User: The target is serine/threonine-protein kinase BRI1-like protein 2 from Triticinae, possibly just one domain of it.

Target sequence: MAGIDLSGNSLSQEIPGGLTTLLGLRYLNLSGNHLSGCIPEDIGNLVLLESLDLSQNQLSGEIPPSFAALKAMSALNLSTNDLSGRIPTGSQLQTLVDPSIYSNNPGLCGFPLKDCVNSSDTDAK

Starting minibinder: MKYIIRYKNMTIETDDPEDVEKYKELLKELKEMQGDKSSFTPVEFERFREDGTGEEIYYYEFKDN

Predicted complex (target, then binder):
């Protein structure tokens, strides 16, 4: 059982790749930093993860589809970032119905937020 | 047994001693990714027992040199 609290630091740049190698990790809090770039796809390898807080950063890009592999997740907060695209679907993720989990990410769409409209179809290149 | 690894406002808790070295390397990576290439060393290693028995807690605190 492992927990990491890096909240309220001045961490910048991207989420370190070393975090996703800690397969025993159950709690990860990176909230309130200046992290940027994408959420690493490998975060789905942390299948024991019960609590994840990445709120109040500058993370961008899409939430990785690998989030569907996080079957132990009971607390999630991705609010106040610059995430975009469709929120992944999955049996465990759909139990996290509080839209505040994803609030203040103007590019996100899909349950529990409003539906993804045809914006990607009309702007696709 | 519980291990607590601290550097600045960063706190890592684990009950697996094999993870301790991985967490030390993670902290070094974070430091370097922010452009801070100064080294850091353990300032103290503390061990204490919670009252009422049983579990020892080991603290690894790190400071910039």
């Amino acid at each position: 059982m492992a927990g990491i609290d890096l909240s309220g630091n001045s961490l910048s740049q991207e989420i370190p790749g070393g975090l996703t190698t800690l397969l025993g990790l159950r709690y990860l809090n990176l909230s309130g930093n200046h992290l940027s770039g994408c959420i690493p796809e490998d975060i789905g390898n942390l299948v024991l993860l019960e609590s994840l807080d990445l709120s109040q950063n500058q993370l961008s890009g899409e939430i990785p589809p690998s989030f569907a592999a996080l079957k132990a997740m009971s607390a999630l907060n991705l609010s106040t970032n610059d995430l975009s695209g469709r929120i992944p679907t999955g049996s465990q993720l759909q139990t996290l119905v509080d839209p505040s989990i994803y609030s203040n990410n103007p590019g996100l769409c899909g349950f529990p937020l409003k539906d993804c409209v045809n914006s990607s179809d009309t702007d696709a290149k | 047994m519980k291990y607590i690894i601290r550097y600045k406002n960063m706190t890592i808790e684990t009950d697996d001693p094999e993870d301790v070295e991985k967490y030390k390397e993670l902290l070094k990576e974070l430091k370097e990714m922010q452009g801070d290439k100064s080294s850091f060393t353990p300032v103290e290693f503390e061990r204490f027992r919670e009252d009422g028995t049983g579990e020892e807690i080991y603290y690894y605190e790190f400071k910039d040199n």

How does this design sit?

Reply: The structures and binding outcomes here are all a model's predictions, not measurements. The binder's second strand pairs with the target's strand A2 to D5, with backbone hydrogen bonds from binder T11 and E13 to target D5 and G3. Binder M10 and I12, with K22, Y23, L26, L30, M33 and Q34 from the first helix, cover a largely nonpolar target surface including I4, L6, L11, P16, L19 and L22.

User: What does I4V do in the binder's first strand?

Reply: Predicted binding is unchanged. Neither isoleucine nor the smaller valine makes steady contact with the target, so the starting design stays.

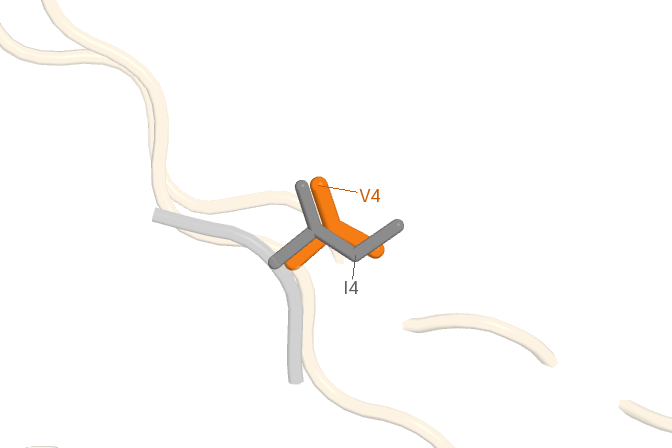
Binder substitution I4V, with the old side chain gray and the new one orange; target residues, blue in these close-ups, are too distant to appear. In every panel, a dashed line is a polar contact in that particular model; a bond that most other predictions lack is treated as absent in the text.

User: And T14I, in the second strand?

Reply: It is computed to be neutral. Threonine rests against target A2, whereas isoleucine only grazes target M1 and A2, and binder D15 loses its backbone hydrogen bond with target M1. T14 stays.

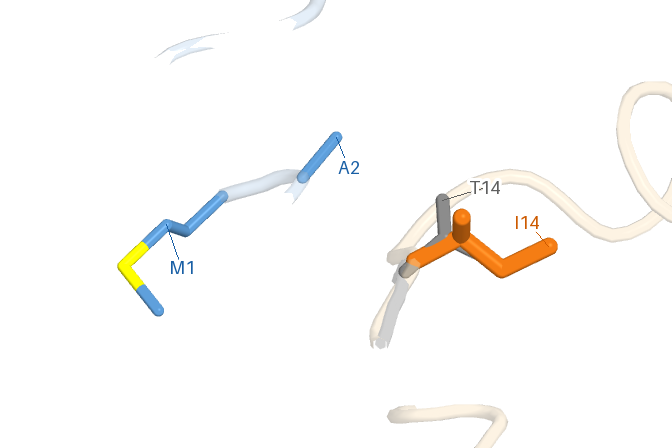
T14I beside target M1 and A2.

User: What about L26Q, in the helix?

Reply: This design is less likely to bind, by the model. Leucine lies against target L19, and a polar amide probably suits that greasy spot poorly. The new design cannot be placed reliably, so its contacts are unknown.

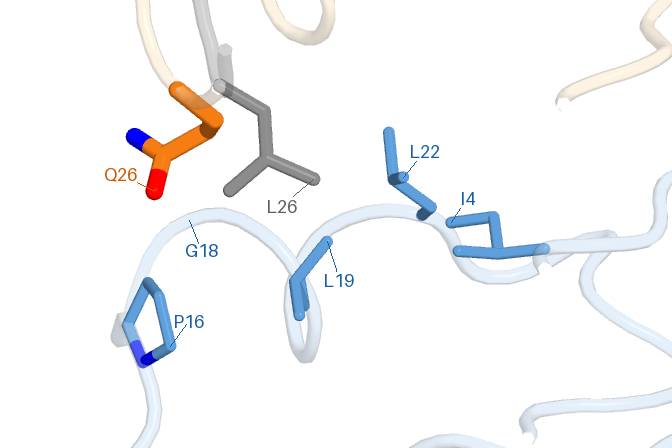
L26Q with target I4, P16, G18, L19 and L22.

User: How does M10L fare in the second strand?

Reply: It is a predicted loss. Methionine nestles against target L6 and L11, while the leucine design has no dependable modelled arrangement. Both are nonpolar, so methionine's flexible, unbranched shape may be what matters.

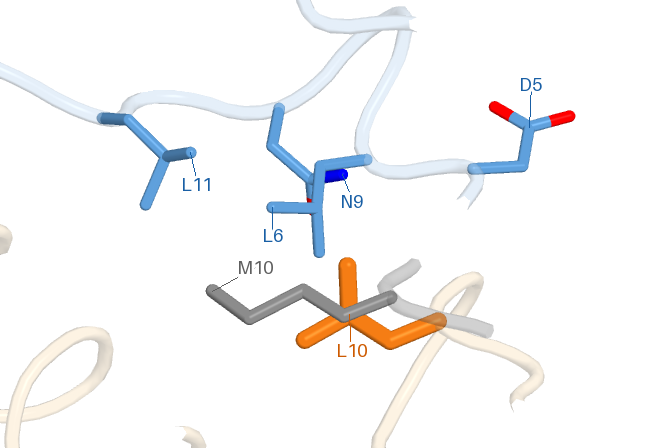
M10L with target D5, L6, N9 and L11.

User: And Q34Y, in the helix?

Reply: Predicted binding is weaker. Glutamine sits against target L11, and a rigid ring may fit badly there, though the tyrosine design's position is too uncertain to tell.

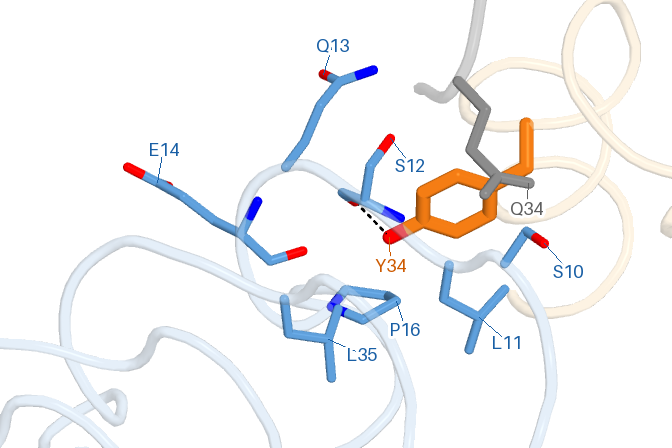
Q34Y with target S10, L11, S12, Q13, E14, P16 and L35.

User: What happens with E13Q, in the second strand?

Reply: The prediction hardly moves. Glutamine keeps the backbone hydrogen bond with target G3, although binder Y23 leaves target I4. The negative charge seems dispensable, and the starting design remains the best design so far.

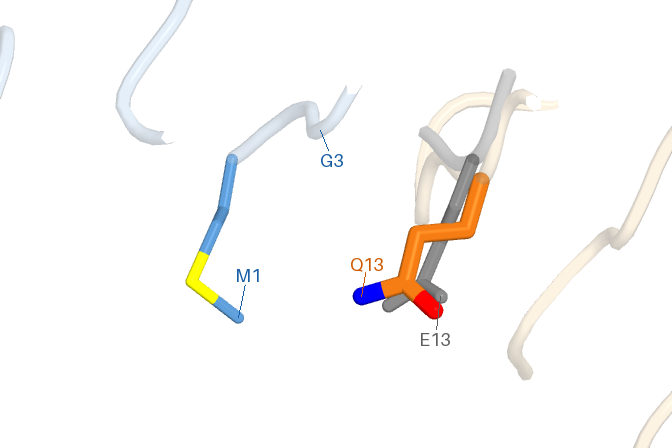
E13Q near target M1 and G3.

User: And E13W?

Reply: That is a predicted gain, and it becomes the best design so far. Tryptophan keeps the backbone bond with target G3 and also lies across target M1, A2 and G3. Glycine has no side chain, which plausibly leaves room for a broad ring against the strand. Elsewhere, binder N9 gains a hydrogen bond to the target S7 backbone and binder M33 meets target L11, while binder Y23 leaves target I4.

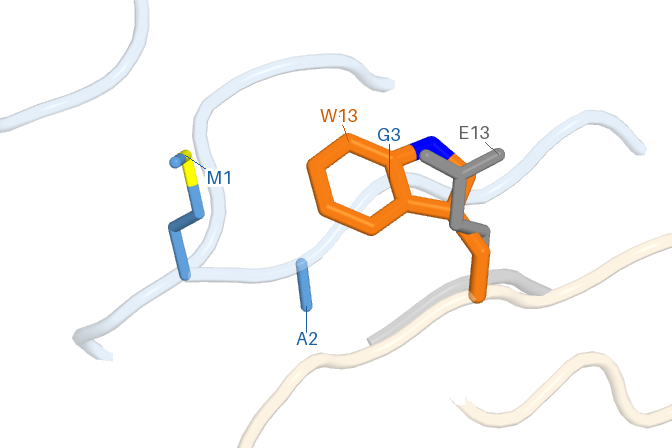
E13W with target M1, A2 and G3.

User: With W13 in place, what does M10T do?

Reply: It is computed to be unfavorable. Methionine here touches target L6 and N9, but the shorter threonine reaches only L6. Among other shifts, binder N9 loses its bond to target S7. Threonine may be too small to fill the site, and M10 stays.

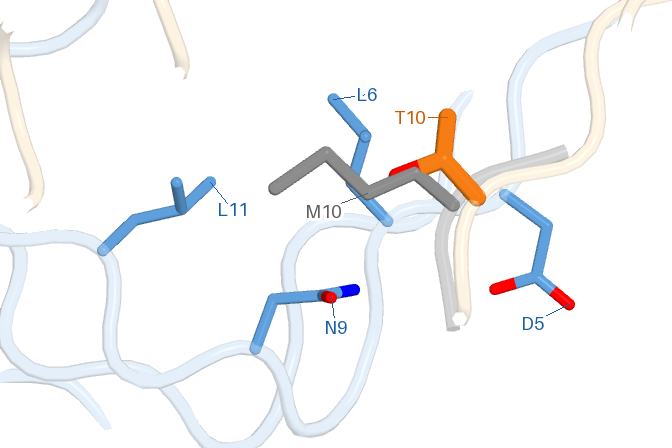
M10T with target D5, L6, N9 and L11.

User: What about L30F, in the helix?

Reply: Predicted binding is stronger, so F30 joins W13 in the best design so far. Leucine touches target L6 and L11, while phenylalanine spans target L6, P16 and L19, probably filling this nonpolar patch more fully. Binder M33 gains a backbone hydrogen bond with target S12 but leaves target L11, and binder L26 leaves target L19.

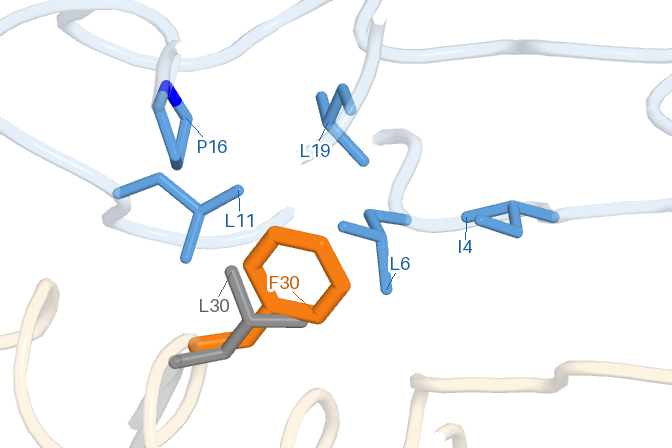
L30F among target I4, L6, L11, P16 and L19.

User: How does W13Q compare?

Reply: The model makes it less likely to bind. Glutamine retains the backbone bond with target G3 but gives up the ring's contact with target M1, A2 and G3, and binder T14 loses a hydrogen bond to target M1. This supports the idea that tryptophan's surface supplies its advantage, and W13 stays.

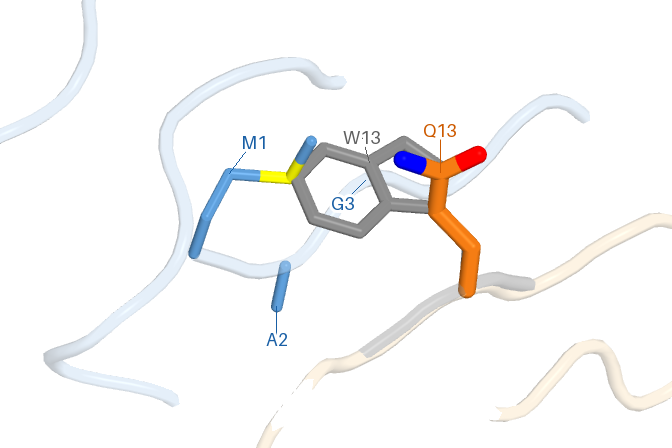
W13Q with target M1, A2 and G3.

User: And M10Y?

Reply: It brings a large predicted loss. Tyrosine touches target L6 and N9 just as methionine does, but neighboring binder N9 loses its hydrogen bond to target S7 and its backbone bond to target N9, forming a different bond to the latter. The ring may disturb this loop, though the contacts do not fully explain so large a drop.

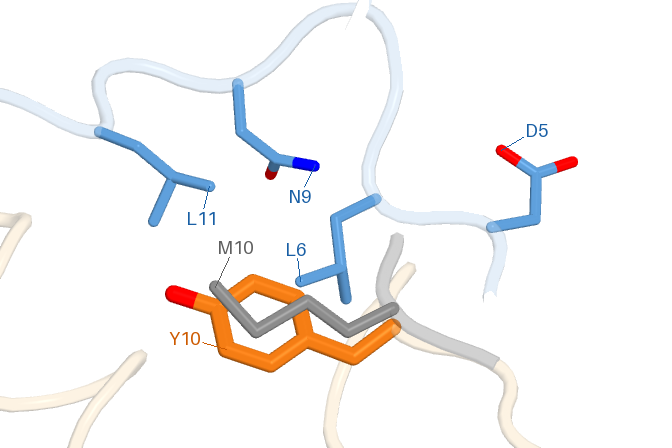
M10Y with target D5, L6, N9 and L11.

User: What does Q34L do?

Reply: The substitution is computed to be unfavorable. In the best design so far, glutamine hydrogen-bonds to the target S10 backbone and rests on target S10 and L11. Leucine cannot make that bond and only brushes target N9, S10 and L11. Taken with Q34Y, this suggests the site prefers a flexible amide.

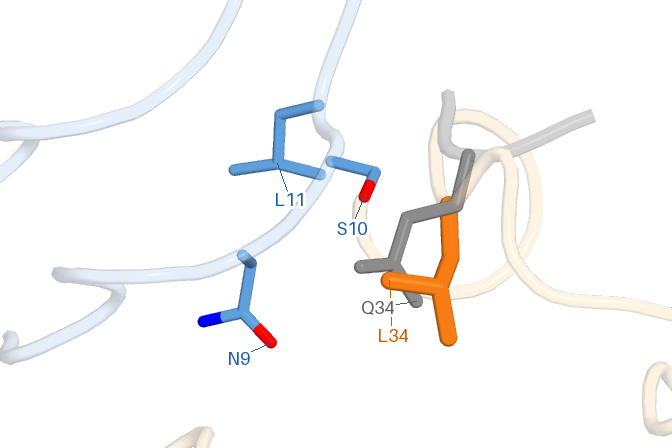
Q34L near target N9, S10 and L11.

User: What about K2R, in the first strand?

Reply: This design is more likely to bind, by the model, and R2 is carried forward with W13 and F30. Lysine has no steady target contact, and arginine, also positive, just skims target M1. Binder L26 regains target L19, while binder T14 and D15 lose hydrogen bonds to the target M1 backbone. These mixed shifts offer no clear explanation.

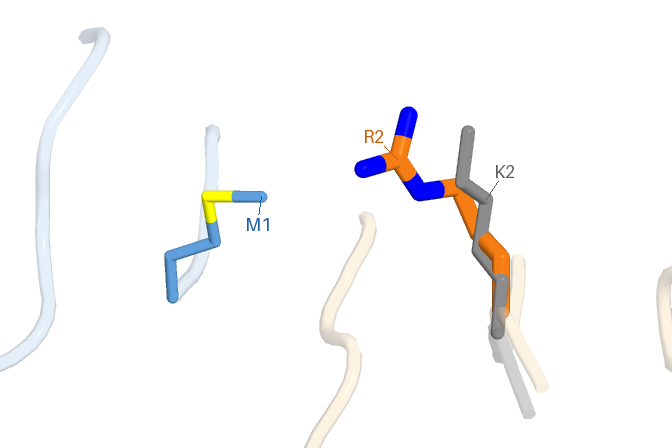
K2R near target M1.

User: And D64N, in the fourth strand?

Reply: Predicted binding weakens, so D64 stays. Neither residue holds a contact with the target. Binder M33 loses its backbone bond with target S12, while binder F30 picks up target L11 and P16. Any effect of removing the charge is presumably indirect.

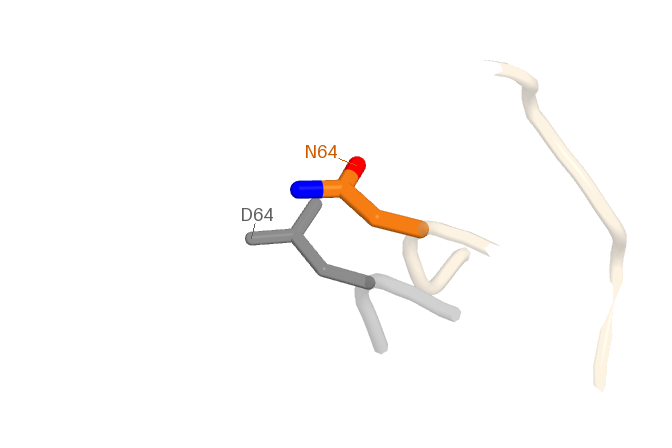
D64N, with no target residue close enough to draw.

User: How does N9T fare, in the loop before the second strand?

Reply: It is a predicted loss. The binder's asparagine hydrogen-bonds to the backbone of target S7 and G8, and its own backbone bonds to target N9. Threonine bonds only to target N9. Its short hydroxyl side chain probably cannot bridge the target loop as the amide does.

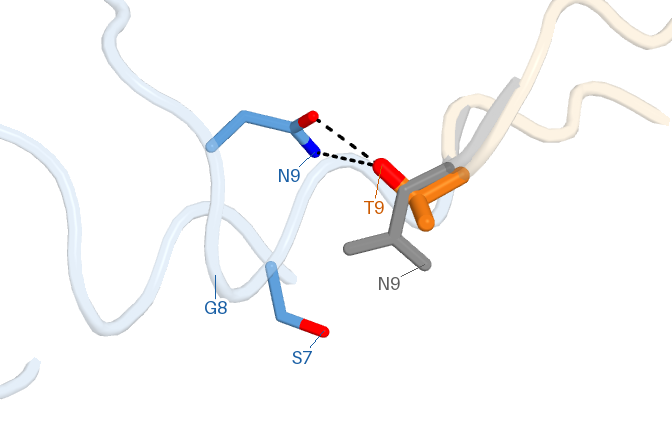
N9T with target S7, G8 and N9.

User: And I12L, in the second strand?

Reply: Predicted binding is about the same. Both side chains lie against target I4, suggesting that either nonpolar shape serves. Nearby contacts reshuffle, with binder L26 moving from target L19 to L22, for example. I12 is kept.

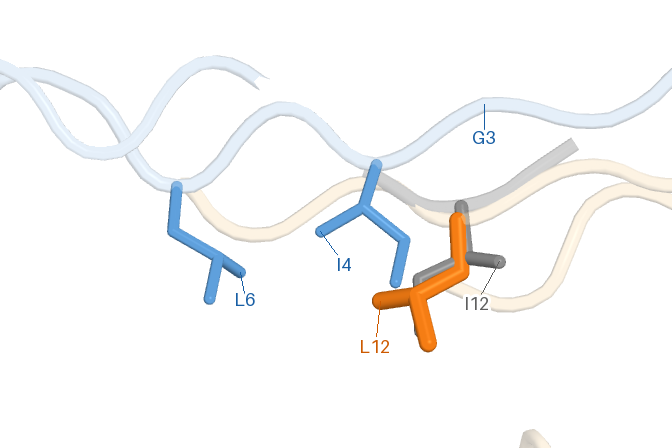
I12L with target G3, I4 and L6.

User: Which design is best overall?

Reply: The one carrying K2R, E13W and L30F. It is far more likely to bind than the start, by the model, and its predicted interface is confident.

Final sequence: MRYIIRYKNMTIWTDDPEDVEKYKELLKEFKEMQGDKSSFTPVEFERFREDGTGEEIYYYEFKDN

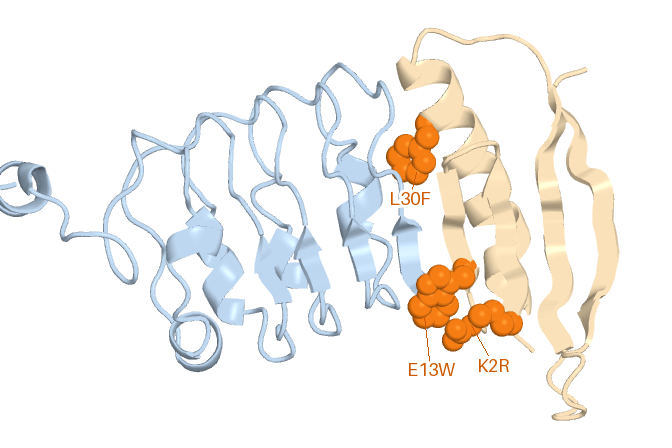
The whole final complex, with the target pale blue, the binder pale orange and the side chains that differ from the start as orange spheres.

User: What does this target want from a binder?

Reply: The predictions favor a strand paired with the target's exposed strand through the backbone of binder positions 11 and 13, with a broad tryptophan ring at 13 covering target M1 to G3. Beside it they favor nonpolar side chains: flexible methionine at 10 and phenylalanine at 30 against target L6, isoleucine or leucine at 12 against target I4, and leucine at 26 against target L19.

Along the target's loop they favor amides that hydrogen-bond to its backbone, namely binder N9 at target S7 and G8, and binder Q34 at target S10. Binder R2 and D64 are also preferred, for unclear reasons.

The predictions argue against glutamine at binder position 26, giving up the ring at 13, exchanging the amides at 9 and 34 for the side chains tried, and replacing M10 with leucine, threonine or especially tyrosine.